Researcher: The target is a Transport-associated OB type 2 domain-containing protein from a marine sediment metagenome.

Target sequence: MNFLDAVVTDRMTLKGGMFELNITDRIKKIIKDNNLIGKEIVSGIRPEDLEDSNFVQNIPANSTITANVEVTEPMGSEIYVYVDIEGILVTARVNPRSKFRSGEKVILYVDINKIHLFDKKTEEAYI

Starting nanobody, numbered sequentially like the target: QVQLQESGGGLVQPGGSLRLSCAASGTISSNNEMGWYRQAPGKERELVASIINNNRKVYAESVEGRFTISRDNVKNTLYLQMNSLKPEDTAMYYCRDKFSDSWGQGTQVTVSS

Co-folded model of the target and the binder:
């Protein structure tokens, strides 16, 4: 699982340095129940929940992150891509037809329905 | 580096239309995401619309069906056609190039009832 620091905004989004991701209704309830607006949290995103935006037909608002491609590793029926996101090394499992190349800036799609939320200090999942 | 300059804002009555333009300088990748954001007084900046990889258009729910984003690659210009404007659309509107995290200076849109 990839871990990215973010702040919960007044608008119920997860905001990092350069990215902003919408939150699902389930996570909004957790945020309200735990009074997390304005707090720093850790977002967890699995490699399989990241995709090359060229292979996603319907991209919701606030569901993308800019990344710098470091390494691509073909693994048979899938490609693992190691990207830099604001200084953090992130792994994505993308479509095997993806044309990502080392040194390139790309737009990653995030499945915002599958984001995990963790307390920054305790590292415990809010679920 | 990309420089961005917005134009086309102004004062308009509810139900009216405006067309915003964002002239871009420098090289812009076809794999980029470019977008329009807005900030009302006392609120955080929010996404209005974006275009990804020159072909995928994304809209905030509050503007879907009323606003249309488009890009002219020959003129290197991003457009936002705003129809059926509401007082709630009053804000400073900014153009953004996501790869460079560049922003324009903004153009004011005021919808007065």
């Amino acid at each position: 699982m990839n871990f990215l620091d973010a702040v919960v905004t007044d608008r119920m989004t997860l905001k990092g340095g350069m990215f902003e991701l919408n939150i699902t209704d389930r996570i909004k309830k957790i945020i309200k129940d735990n009074n997390l607006i304005g707090k720093e949290i850790v977002s967890g995103i699995r490699p399989e929940d990241l995709e090359d935006s060229n292979f996603v037909q319907n991209i919701p608002a606030n569901s993308t992150i800019t990344a710098n491609v470091e390494v691509t590793e073909p693994m048979g029926s899938e490609i693992y891509v190691y990207v830099d996101i604001e200084g953090i090394l992130v792994t994505a499992r993308v479509n095997p037809r993806s044309k990502f190349r080392s040194g390139e800036k790309v737009i990653l799609y995030v499945d915002i329905n599958k984001i995990h939320l963790f307390d920054k200090k305790t590292e415990e999942a809010y679920i | 580096q990309v420089q961005l300059q917005e134009s086309g804002g102004g004062l308009v009555q509810p139900g009216g239309s405006l067309r915003l333009s964002c002239a871009a300088s420098g090289t812009i990748s076809s794999n980029n995401e470019m977008g329009w954001y807005r900030q009302a007084p006392g609120k955080e900046r929010e996404l209005v619309a974006s275009i990804i990889n020159n072909n995928r258009k994304v809209y905030a729910e509050s503007v879907e069906g009323r606003f249309t984003i488009s890009r002219d690659n020959v003129k290197n210009t991003l457009y936002l056609q705003m129809n059926s404007l509401k007082p709630e659309d009053t804000a400073m509107y900014y153009c953004r190039d996501k790869f460079s995290d560049s922003w324009g200076q903004g153009t004011q849109v005021t919808v007065s009832s």

Modeller: All structures and outcomes here come from computation, with nothing measured in an assay.

Researcher: Does alanine in place of the binder's Val58, in CDR2, compromise recognition of the target?

Modeller: No, predicted recognition improves, and this becomes the baseline. Valine rests against target Ile59 and Ala61, alanine against Pro60 and Ala61. The smaller side chain may fit this loop more easily, although binder Asn53 loses two hydrogen bonds.

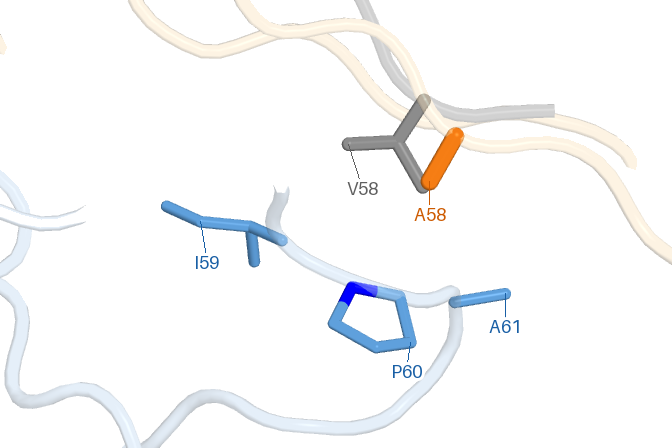
Alanine replaces Val58 near target Ile59, Pro60 and Ala61, with the old side chain gray, the new orange and the target blue. Dashes in these pictures mark polar contacts in a single prediction; the text counts only contacts that most of the models share.

Researcher: How does tryptophan in place of Asp101, in CDR3, change binding?

Modeller: It erodes predicted binding. Both residues contact target Met18, so the bulky ring finds no new partner, and binder Arg56 loses a hydrogen bond to the backbone of target Val56.

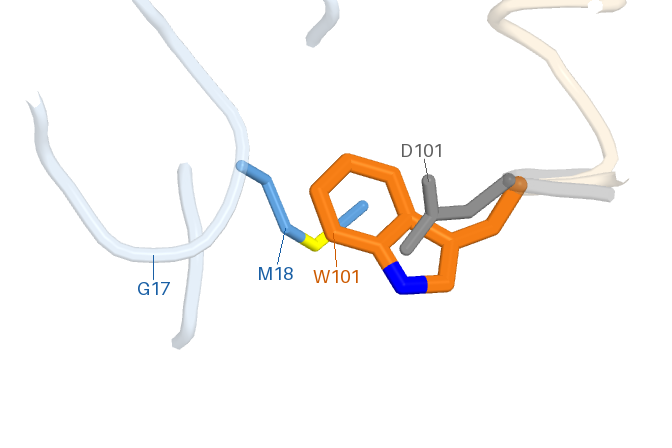
Tryptophan replaces Asp101 beside target Gly17 and Met18.

Researcher: Is the variant with aspartate in place of Asn32, in CDR1, a stronger or weaker binder?

Modeller: Stronger in the prediction, so it becomes the baseline. Asparagine only grazes target Ile107 and aspartate has no lasting contact, which leaves the gain unexplained.

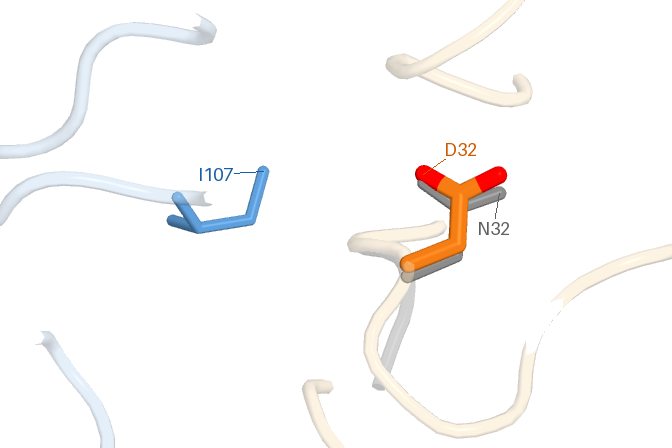
Aspartate replaces Asn32, shown with target Ile107.

Researcher: Is valine back in place of Ala58 harmful or helpful?

Modeller: Harmful, as modelled. Valine trades target Pro60 for Ile59, and binder Asn53 regains a hydrogen bond, while binder Glu46 loses contact with target Arg11. Alanine is thus preferred in both backgrounds and stays.

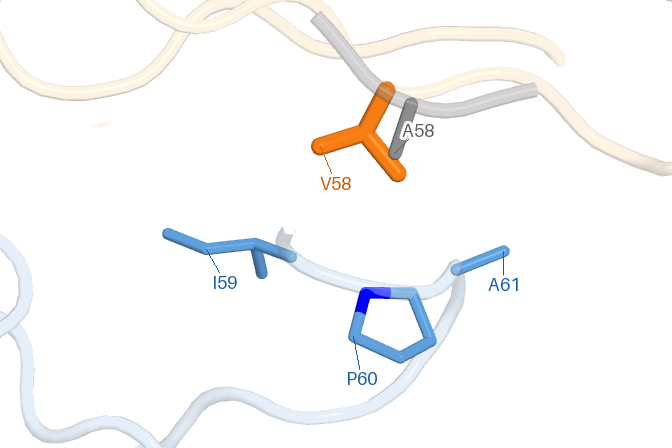
Valine replaces Ala58 near target Ile59, Pro60 and Ala61.

Researcher: Do glycines in place of Lys57 and Arg96, with leucine in place of Phe99, compromise recognition?

Modeller: Yes, predicted recognition suffers badly. In CDR3, Phe99 lies against target Thr66, Lys105, Val106 and Ile107 and hydrogen-bonds to Lys105 through its backbone, whereas leucine contacts target Met18 instead. Gly96 loses arginine's bond to the Met18 backbone, and position 57 skims target Ile59 either way. CDR3 seems displaced, but no single substitution can be blamed.

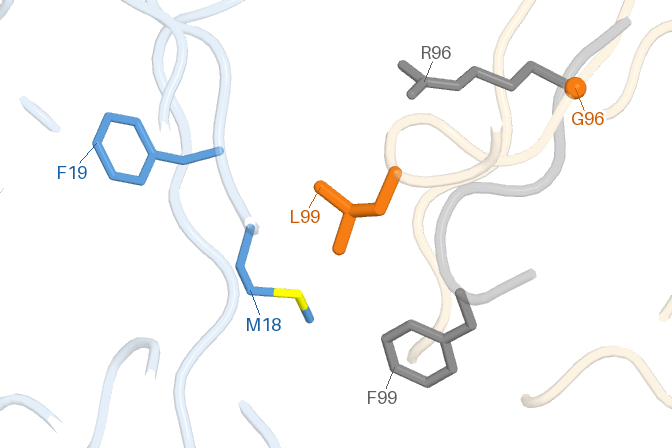
Leucine replaces Phe99 and glycine replaces Arg96 near target Met18 and Phe19, with the old binder laid onto the new pose.

Researcher: What does tyrosine in place of Glu33, in CDR1, do to binding?

Modeller: It sharply erodes predicted binding. Glutamate hydrogen-bonds to target Thr64 and leans on Ile107. The tyrosine variant cannot be placed reliably, so crowding by the ring is only a guess.

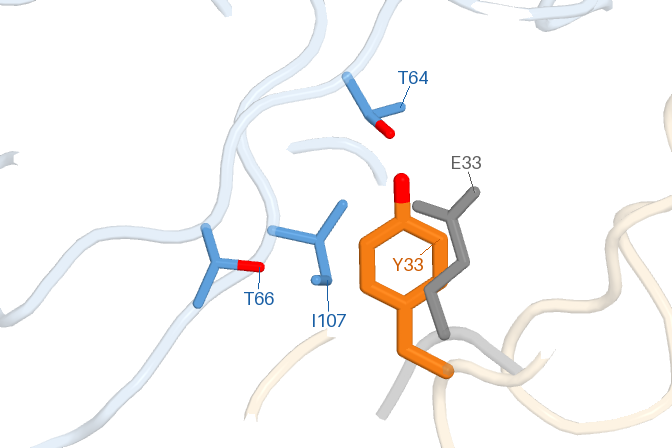
Tyrosine replaces Glu33 near target Thr64, Thr66 and Ile107, with the variant laid onto the earlier pose.

Researcher: Is a variant with tyrosine in place of Asn31, glutamine in place of Arg56 and serine in place of Asp101 stronger or weaker?

Modeller: Far weaker by prediction, with no trustworthy binding position. In the baseline, Arg56 hydrogen-bonds to the backbone of target Ser53, Asn54 and Val56, while Asn31 brushes target Asn54 and Ile107, and Asp101 meets target Met18. Arg56 has the most to lose, but the effects cannot be separated.

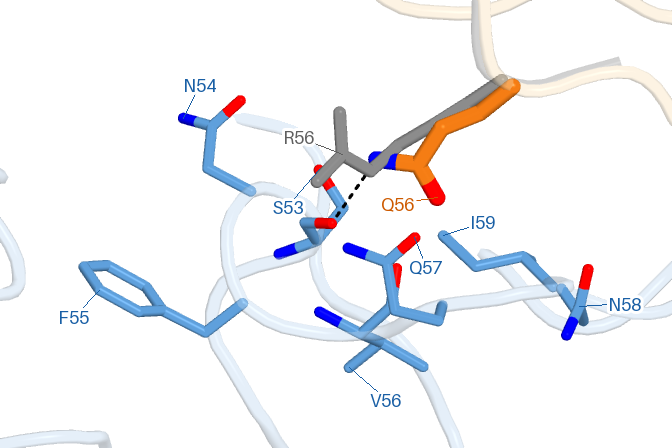
Glutamine replaces Arg56 beside the target loop from Ser53 to Ile59.

Researcher: Is isoleucine in place of Arg56, in CDR2, harmful or helpful?

Modeller: Very harmful to the predicted complex, whose arrangement becomes uncertain. Isoleucine's hydrocarbon side chain cannot replace arginine's hydrogen bonds to the target backbone, which probably matters.

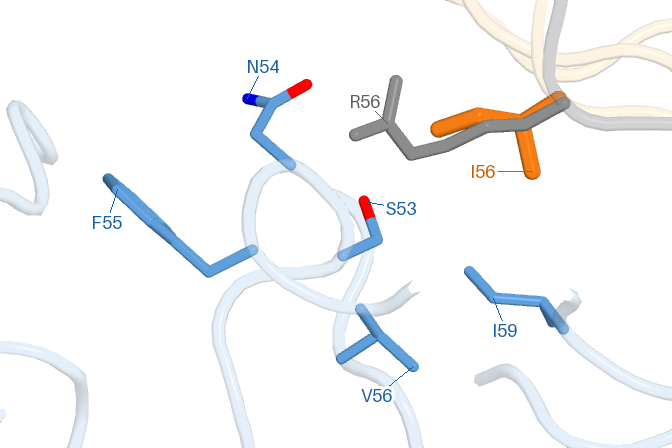
Isoleucine replaces Arg56 near target Ser53, Asn54, Val56 and Ile59.

Researcher: Does alanine in place of Lys98, in CDR3, compromise recognition?

Modeller: No, predicted recognition is about the same, and the baseline stays. Lysine hydrogen-bonds to the side chain and backbone of target Thr64, while alanine merely brushes Thr66 and Ile107. Those bonds appear dispensable.

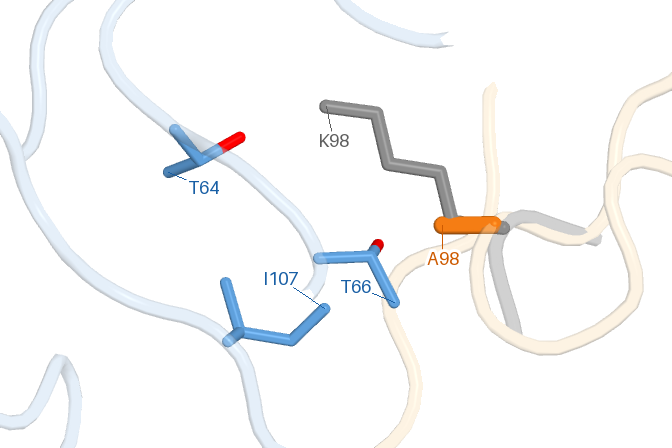
Alanine replaces Lys98 near target Thr64, Thr66 and Ile107.

Researcher: How does glutamate in place of Asp101 change binding?

Modeller: It leaves predicted binding roughly as is, and is not kept. The longer side chain preserves both the charge and the contact with target Met18.

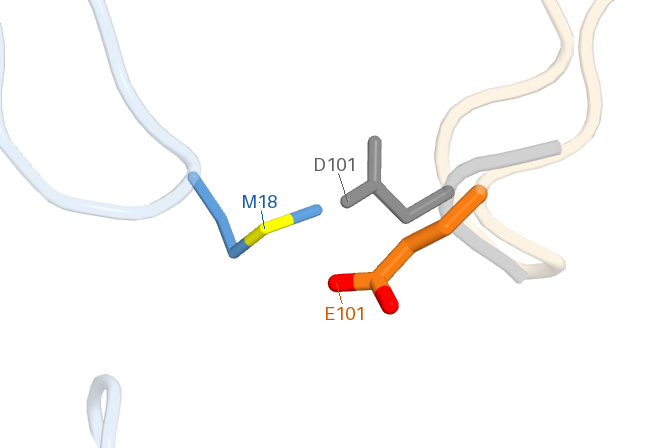
Glutamate replaces Asp101 beside target Met18.

Researcher: Is the variant with tryptophan in place of Phe99 stronger or weaker?

Modeller: Much weaker, as computed. Tryptophan keeps its contacts with target Lys105 but loses Thr66, Val106 and Ile107, and binder Glu33 also parts from Ile107. The larger ring probably fits poorly against these strands.

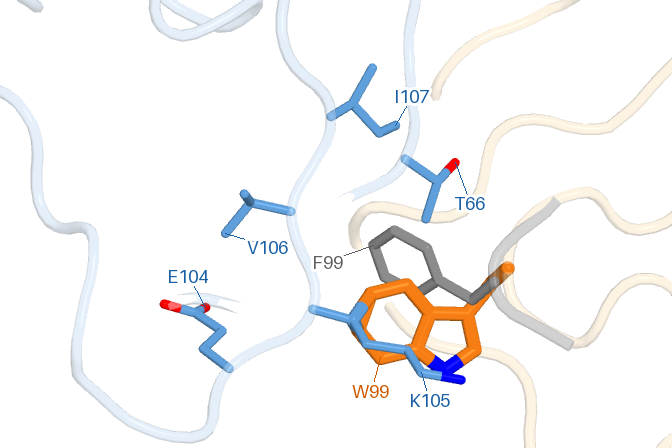
Tryptophan replaces Phe99 near target Thr66 and Glu104 through Ile107.

Researcher: Is asparagine in place of Arg56 harmful or helpful?

Modeller: Neither; it is predicted to be roughly neutral, so arginine stays. Asparagine still contacts target Ile59, and its backbone partners shift along the target loop to Val56, Asn58 and Ile59. Hydrogen bonding seems to matter more than charge, though the earlier glutamine variant cautions against assuming any polar residue will do.

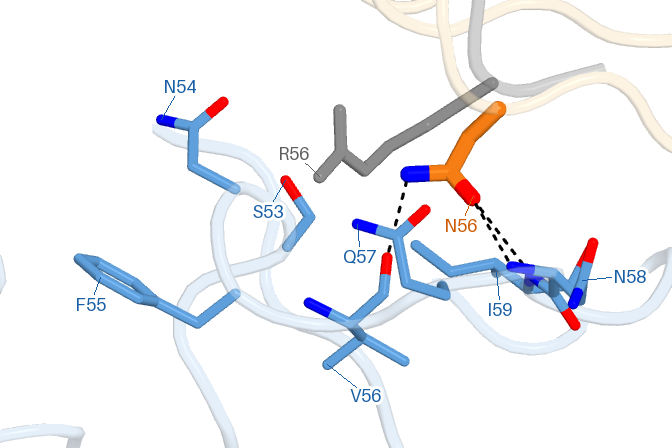
Asparagine replaces Arg56 along the target loop from Ser53 to Ile59.

Researcher: Does threonine in place of Ile52, in CDR2, compromise recognition?

Modeller: Yes, severely in the prediction, which gives no dependable pose. Isoleucine makes a hydrophobic contact with target Ile107, and the smaller, polar threonine probably cannot substitute.

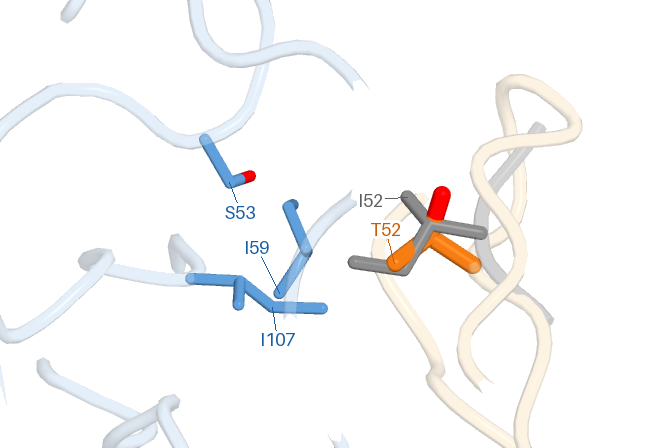
Threonine replaces Ile52 near target Ser53, Ile59 and Ile107.

Researcher: What does glutamate in place of Ser100, in CDR3, do to binding?

Modeller: Predicted binding hardly moves, so serine stays. It has no stable partner, whereas glutamate forms a salt bridge with target Lys105. The cost of shedding water may offset that attraction.

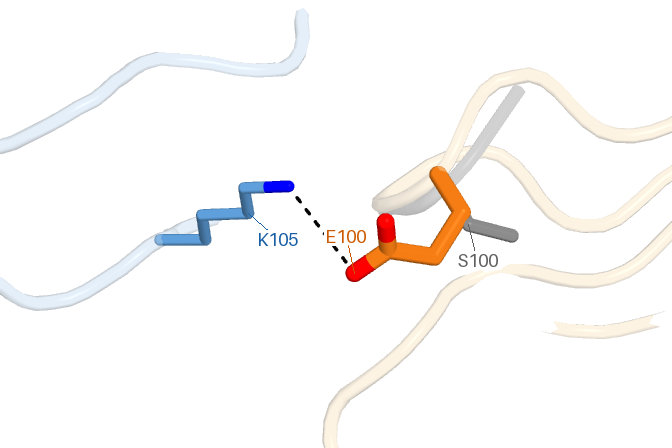
Glutamate replaces Ser100 beside target Lys105.

Researcher: Is a variant with lysine in place of Tyr59, arginine in place of Lys98 and isoleucine in place of Phe99 stronger or weaker?

Modeller: Weaker, as predicted. Position 59 still only grazes target Ala61. Arg98 hydrogen-bonds to target Thr64 and Thr66 but drops the Thr64 backbone bond, and Ile99 keeps phenylalanine's partners except Thr66. Binder Arg96 loses its bond to target Met18. The cause is not isolated.

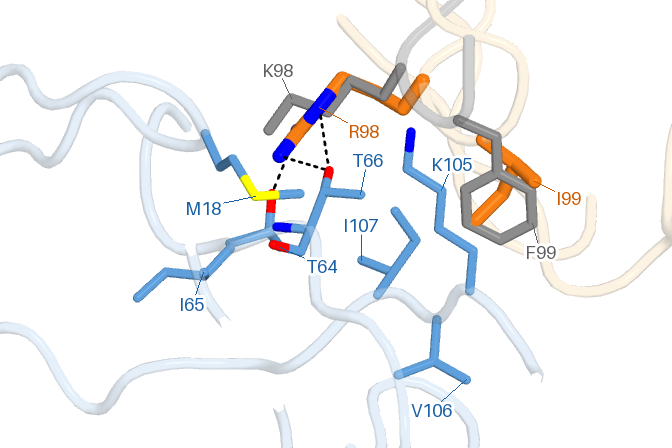
Isoleucine replaces Phe99 and arginine replaces Lys98 near target Thr64, Thr66, Lys105 and Ile107.

Researcher: Are isoleucines in place of Met34 and Phe99, with asparagine in place of Asp101, harmful or helpful?

Modeller: Helpful in the prediction, and all three enter the baseline. Position 34, in CDR1, has no regular target contact before or after. Ile99 keeps only target Lys105 and Ile107, and Asn101 retains target Met18. Binder Arg96 loses its Met18 bond, but binder Asn31 gains a hydrogen bond to target Asn54, and binder Ile52 reaches target Ile59. Framework Glu44 exchanges a likely repulsion from target Asp10 for a salt bridge with Lys15. The credit belongs to the combination.

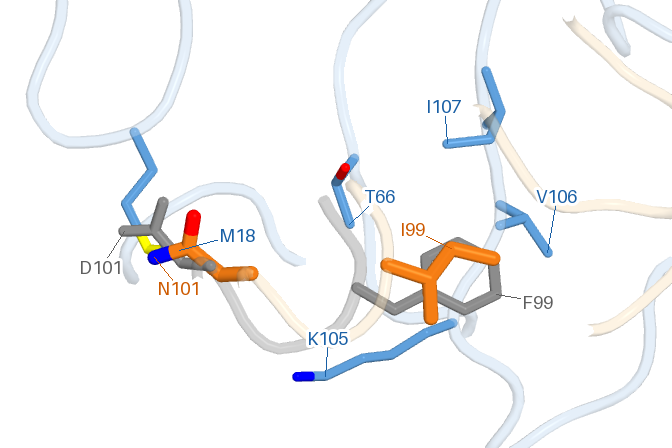
Isoleucine replaces Phe99 and asparagine replaces Asp101 near target Met18, Lys105 and Ile107.

Researcher: Does leucine in place of Asn53, in CDR2, compromise recognition?

Modeller: Yes, predicted recognition falls steeply. Leucine still touches target Ser53 and Asn54 but loses asparagine's hydrogen bonds to both, and the binder's Glu44 salt bridge to target Lys15 disappears. This polar patch seems to need a polar partner.

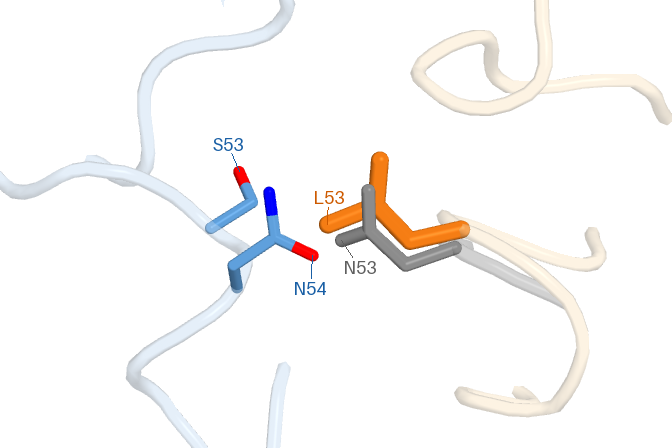
Leucine replaces Asn53 beside target Ser53 and Asn54.

Researcher: Which design is best overall?

Modeller: The one carrying Asp32, Ile34, Ala58, Ile99 and Asn101, with a confidently modelled interface and far better predicted binding than the start.

Final sequence: QVQLQESGGGLVQPGGSLRLSCAASGTISSNDEIGWYRQAPGKERELVASIINNNRKAYAESVEGRFTISRDNVKNTLYLQMNSLKPEDTAMYYCRDKISNSWGQGTQVTVSS

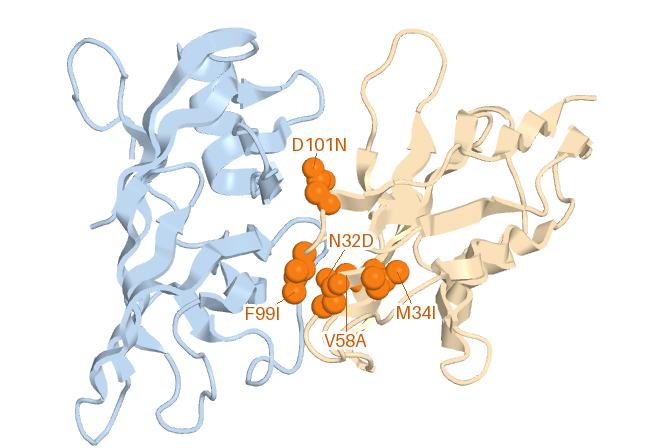
The final complex shows the target in pale blue, the binder in pale orange and side chains changed from the start as orange spheres.

Researcher: What does this target want from a binder?

Modeller: The predictions favor hydrogen-bonding side chains at binder positions 53 and 56, facing the target loop from Ser53 to Ile59: asparagine at 53, and arginine or asparagine at 56. They favor hydrophobic Ile52 near target Ile59 and Ile107, small Ala58 beside target Ala61, and Glu33 bonding to target Thr64. Position 99 suits phenylalanine or, with the right accompanying substitutions, isoleucine against target Lys105 and Ile107. Asp32 helps for unclear reasons.

They disfavor tyrosine at 33, tryptophan at 99 or 101, threonine at 52, and the hydrocarbon side chains tried at 53 and 56. Polar contacts are not all equal, either: removing Lys98's hydrogen bonds or adding a salt bridge at binder position 100 makes little predicted difference.